The starting design was a 125-residue nanobody, modelled against a helical surface of a MADF domain-containing protein from Arctia plantaginis. Every structure and binding outcome here was computed, and none was measured.

Target sequence: MNEELLISLVQKYRELYDLGDPRYHDEQRRMNIWQEIAQILNETPANCKERWKRIRDNYRRAKKLRVTKSGQAATNIKPIRFDKELSFLSPFICNEHNKI

Starting nanobody: DVQLVESGGGLVQPGGSLRLSCAASGRDLIFLMNGWFRQAPGKEREFVVAILGHKIFKDAVSLEGRFTISRDNAKNTVYLQINSLRPEDTAVYYCASGEFVFGGRPLDPEDVDYWGQGTLVTVSS

Residues are numbered sequentially along each chain, not by an antibody scheme. In CDR1, the binder's Phe31 lay against target Glu4 and Leu5. CDR2 gathered around target Ile40, with binder Lys55 reaching to Glu36 and Gln39. In CDR3, Glu99 paired with target Lys12, while Phe100 and Phe102 rested on the helix carrying Glu36. Every mutation below was made in the binder.

The first variant combined I30S and G53Y. Ile30 had grazed target Asn2 and Leu5, and Gly53 had grazed Leu5 and Ile40. With both mutations present, the binder's hold was predicted to loosen greatly. No reliable binding arrangement emerged. A tyrosine may not have fitted where glycine sat, although the loss of isoleucine could also have mattered.

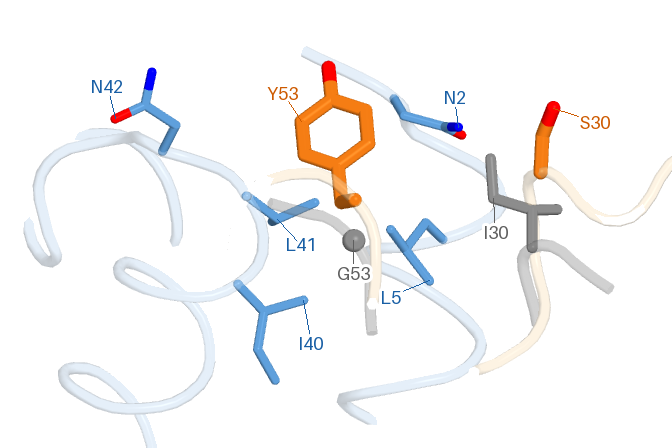
G53Y and I30S near target Asn2, Leu5, Ile40, Leu41 and Asn42, with old side chains in gray, new ones in orange and target residues in blue. In every panel, a dashed line is a polar contact in that particular model; a bond that most other predictions lack is treated as absent in the text.

F31W enlarged the CDR1 ring that lay against target Glu4 and Leu5. Against the running best, still the starting design, its predicted binding was judged far worse. The nanobody could not be placed with confidence, suggesting that this spot suited a phenyl ring better than a bulkier indole.

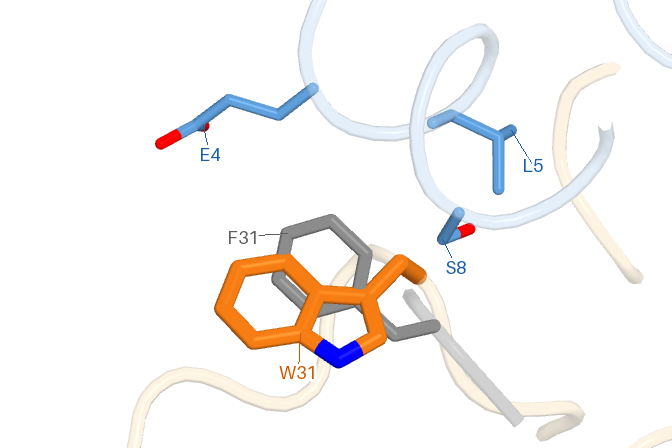
F31W beside target Glu4, Leu5 and Ser8.

I30E put a charge at the light contact with target Asn2 and Leu5, while G98A changed a CDR3 glycine with no consistent target contact. In this variant, the modelled hold was much weaker. The complex was left uncertain. A carboxylate is a poor partner for leucine, but the alanine might equally have disturbed the loop.

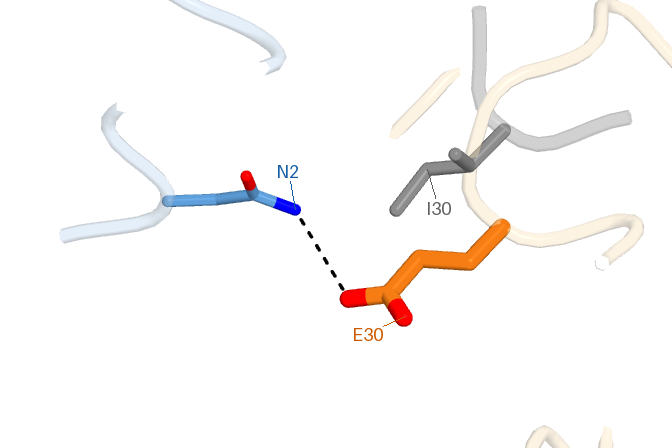
I30E beside target Asn2.

F102L replaced a CDR3 ring that spanned target Tyr13, Arg29, Asn32, Ile33 and Glu36. With leucine present, the hold was predicted to stay about the same, and the mutation was not kept. Leucine touched only Tyr13 and Glu36, so the ring's wider reach apparently added little.

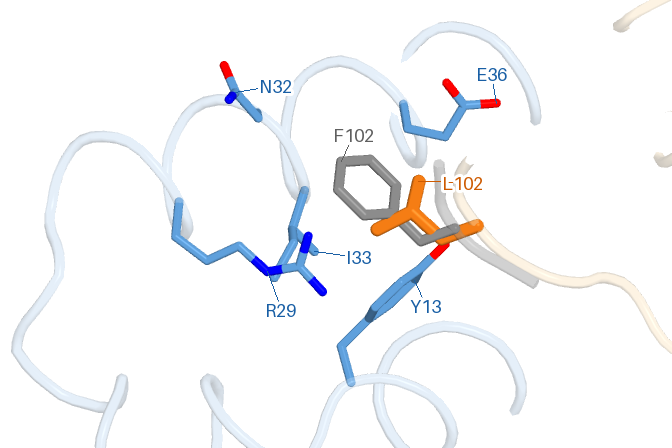
F102L with target Tyr13, Arg29, Asn32, Ile33 and Glu36.

L52T and F100M altered residues that both rested on target Ile40, with Phe100 also touching Glu36. Compared with the running best, predicted binding was far worse. No dependable placement was found. A shorter, polar threonine and a flexible methionine may together have covered Ile40 poorly.

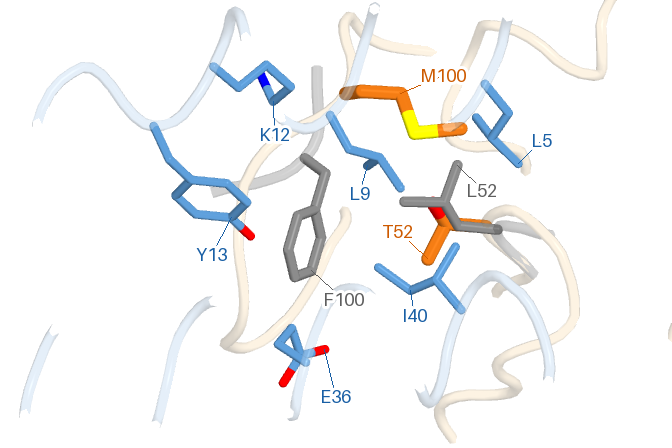
F100M and L52T, laid onto the earlier design's pose, with target Leu5, Leu9, Lys12, Tyr13, Glu36 and Ile40.

L52K and E99I changed the leucine on target Ile40 and the glutamate that formed a salt bridge with target Lys12. In this variant, the computed hold was much weaker. Its position on the target was unresolved. Either placing a charge against a nonpolar surface or removing the ion pair could have been responsible.

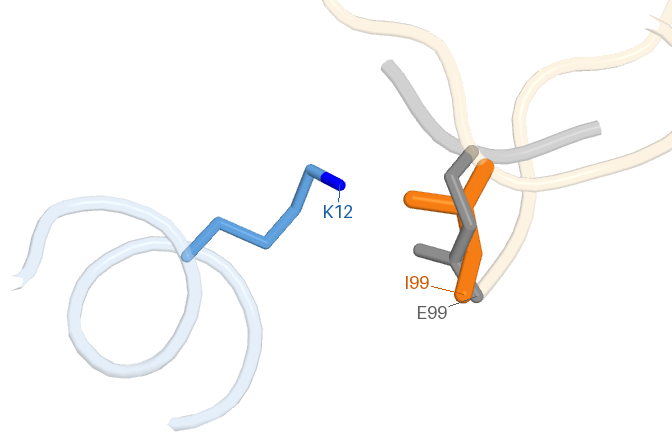
E99I, laid onto the earlier design's pose, beside target Lys12.

D28S and N34T changed CDR1 residues that made no lasting contact with the target. With this pair present, the hold was predicted to tighten, and the variant became the running best. Neither new residue engaged the target, so the contacts did not explain the gain. An effect on loop shape was one possibility.

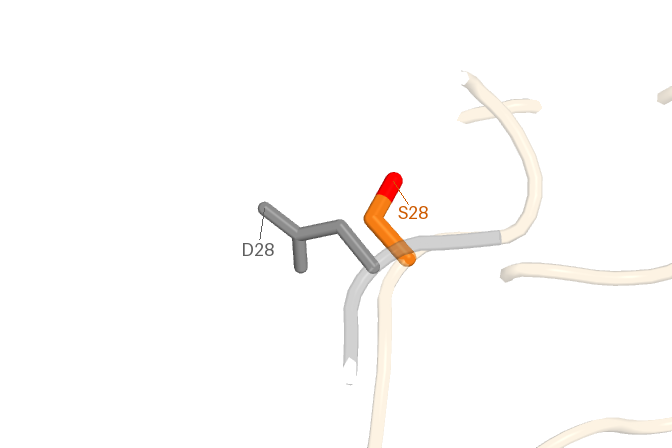
D28S, with no target residue close enough to be drawn.

G53D added a charged side chain where glycine had brushed target Leu5 and Ile40. Its predicted binding was judged far worse than that of the running best. No convincing complex formed in the model. Taken with the earlier tyrosine variant, this suggested that position 53 had little room, or needed a backbone shape that glycine adopts most easily.

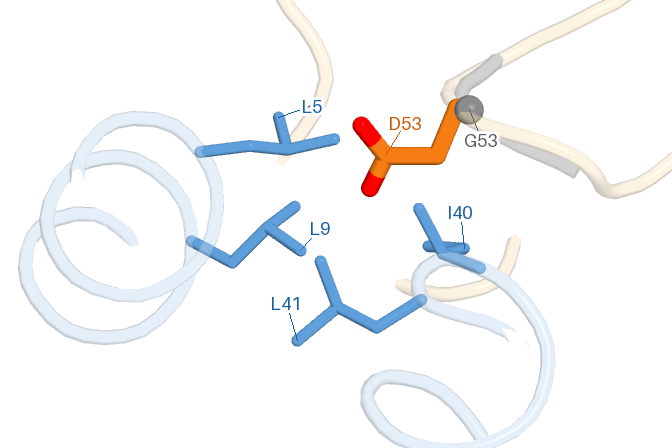
G53D, laid onto the earlier design's pose, with target Leu5, Leu9, Ile40 and Leu41.

F57W enlarged a CDR2 ring that skimmed target Glu36, and F102V shortened the side chain stretching from target Tyr13 to Glu36. In this variant, the modelled hold was stronger, and both mutations were carried forward. Trp57 now lay on Ile40, while Val102 touched Lys12 and Tyr13. Extra nonpolar cover for Ile40 was a plausible benefit, but the two contributions could not be separated.

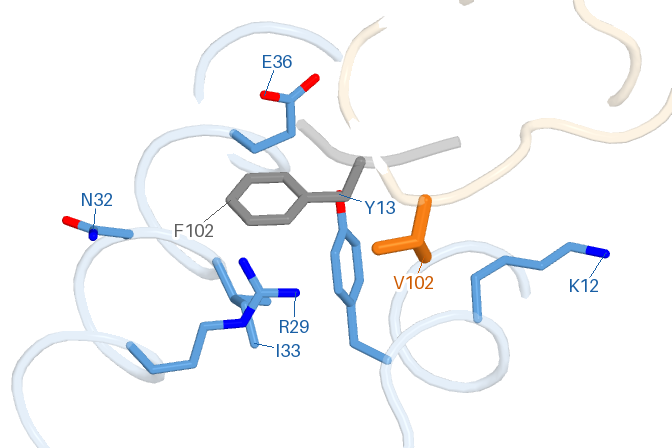
F102V with target Lys12, Tyr13, Arg29, Asn32, Ile33 and Glu36.

H54Q and V102Y came next. In the running best, His54 touched target Leu41 and Asn42 and hydrogen-bonded to the Ile40 backbone, both through its own backbone and through a further bond. Val102 touched target Lys12 and Tyr13. With both mutations present, the hold was predicted to loosen sharply. Gln54 kept the backbone-to-backbone bond and Asn42 but lost the further bond and Leu41, while Tyr102 touched only Tyr13. Either set of losses might have accounted for the drop.

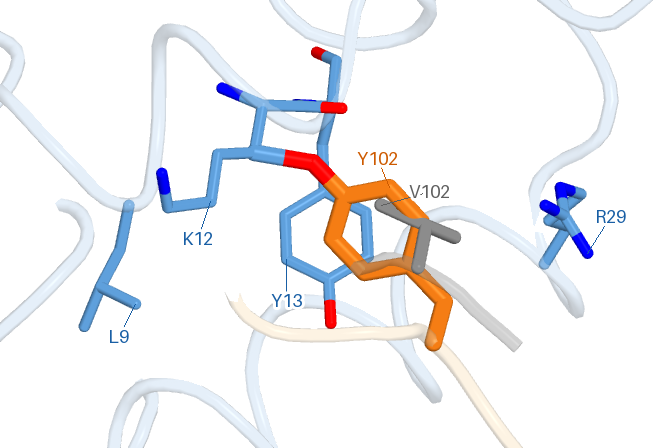
V102Y with target Leu9, Lys12, Tyr13 and Arg29.

F100W enlarged a CDR3 ring that by then rested on target Tyr13 and Glu36. Its predicted binding was judged better, and it became the running best. Trp100 reached Leu9, Tyr13, Glu36, Ile37 and Ile40 and hydrogen-bonded to Glu36. Binder Val102 gave up Lys12 but gained Ile33, Glu36 and a backbone hydrogen bond to Tyr13. The indole probably suited this site because it could bridge nonpolar residues on both helices while offering an NH donor that phenylalanine lacks.

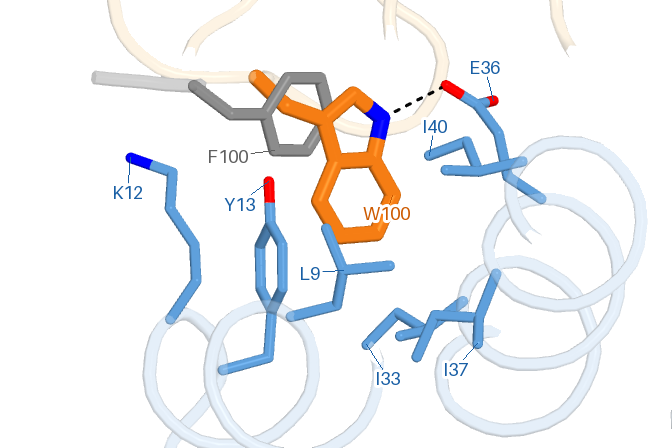
F100W among target Leu9, Lys12, Tyr13, Ile33, Glu36, Ile37 and Ile40.

K55E reversed the charge of a lysine that formed a salt bridge with target Glu36, hydrogen-bonded to Gln39 and lay along Gln39 and Ile40. In this variant, the computed hold was much weaker. The model gave no trustworthy placement, most likely because attraction to Glu36 had become repulsion.

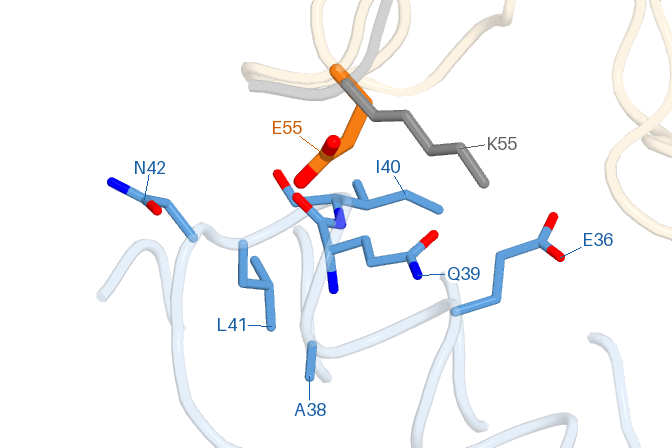
K55E, laid onto the earlier design's pose, with target Glu36, Ala38, Gln39, Ile40, Leu41 and Asn42.

W100F and V102F restored the starting CDR3 rings, replacing the tryptophan between the target helices and the valine on target Tyr13, Ile33 and Glu36. With both present, the hold was predicted to loosen greatly. Phe100 lacked the Leu9 and Ile37 contacts and the hydrogen bond to Glu36, and binder Gly103 lost its backbone bond to Glu36. Phe102 kept the valine's contacts and added Asn32. Since F100W alone had helped, losing the indole probably explained part of the decline.

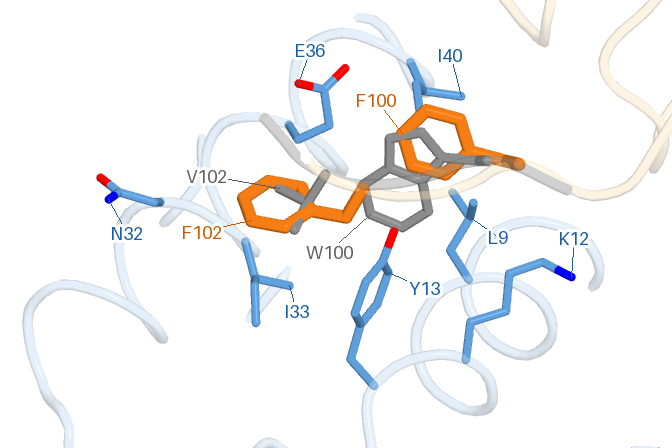
W100F and V102F with target Leu9, Lys12, Tyr13, Asn32, Ile33, Glu36 and Ile40.

L52F enlarged the side chain on target Ile40, and G103N replaced the glycine whose backbone bonded to target Glu36. Against the running best, predicted binding was far worse. Phe52 added Leu5 and Leu9, but Asn103 made no stable contact. Binder Trp100 gained Lys12 while losing Ile37 and its Glu36 hydrogen bond, and Lys55 no longer packed against Gln39. Either mutation may have nudged the loops out of their earlier fit.

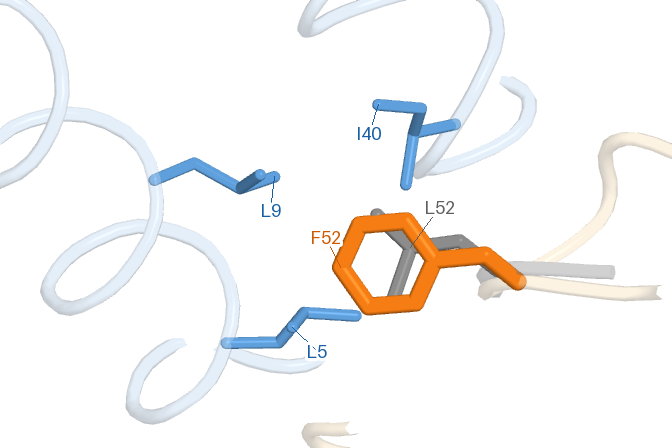
L52F with target Leu5, Leu9 and Ile40.

I30M and L52A changed the isoleucine at the fringe of target Asn2 and Leu5 and the leucine on target Ile40. In this variant, the modelled hold was much weaker. No clear binding mode remained. Alanine was probably too short to cover Ile40, though methionine's share was unknown.

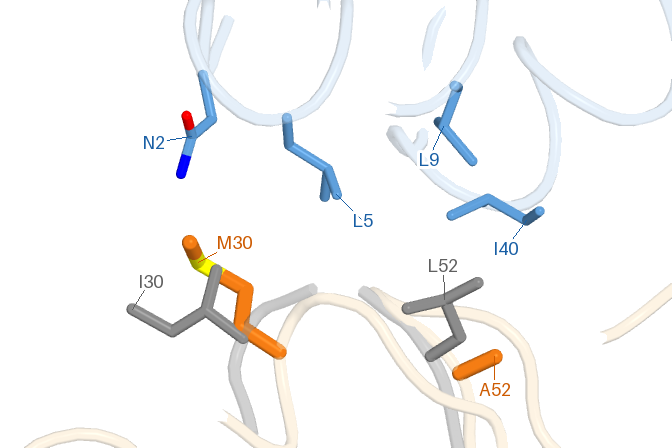
L52A and I30M with target Asn2, Leu5, Leu9 and Ile40.

V102W replaced the valine that touched target Tyr13, Ile33 and Glu36 and bonded through its backbone to Tyr13. With tryptophan present, the hold was predicted to loosen. Trp102 kept all those contacts and added Arg29, Asn32 and a hydrogen bond to the Asn32 backbone, so the contacts did not explain the decline. As with the starting phenylalanine, reaching further brought no evident reward.

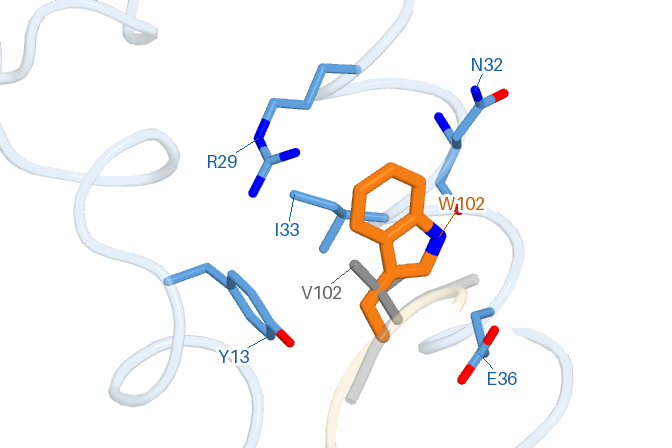
V102W with target Tyr13, Arg29, Asn32, Ile33 and Glu36.

The best design overall carried D28S, N34T, F57W, F100W and F102V. Its interface was modelled with confidence, and its predicted binding was far better than that of the starting design.

Final nanobody: DVQLVESGGGLVQPGGSLRLSCAASGRSLIFLMTGWFRQAPGKEREFVVAILGHKIWKDAVSLEGRFTISRDNAKNTVYLQINSLRPEDTAVYYCASGEWVVGGRPLDPEDVDYWGQGTLVTVSS

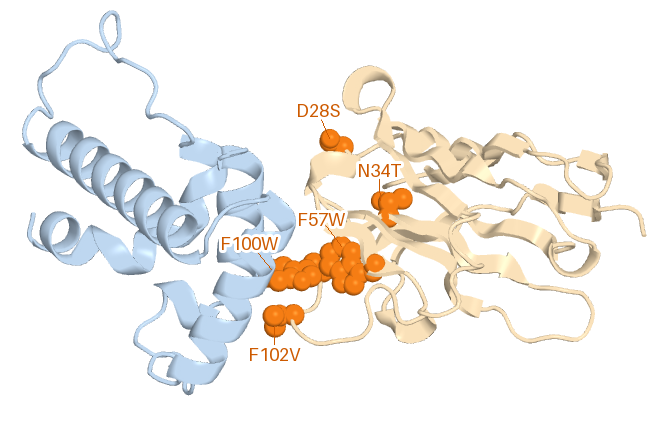
The whole final complex, with the target in pale blue, the binder in pale orange and side chains that differ from the start as orange spheres.

The predictions favored a binder organized around target Ile40 and Glu36. Binder Leu52, Trp57 and Trp100 supplied nonpolar cover for Ile40, and Trp100 also reached across to Leu9 and Tyr13. Glu36 was met by the positive charge of Lys55 and by hydrogen bonds from Trp100 and the Gly103 backbone. At the edges, Phe31 covered target Glu4 and Leu5, His54 bonded to the Ile40 backbone, and a compact valine sufficed at position 102. The starting salt bridge from binder Glu99 to target Lys12 was not part of the final interface.

Single mutations argued against tryptophan at binder positions 31 and 102, and against acidic residues at 53 and 55, where glycine and lysine were favored. Every variant that replaced Ile30, Leu52, His54 or Gly103 also fared far worse, though always with a second mutation, so the case for keeping each was less certain. Added bulk was favored most clearly at position 100, between the helices, while extra contacts toward target Arg29 and Asn32 brought no predicted gain.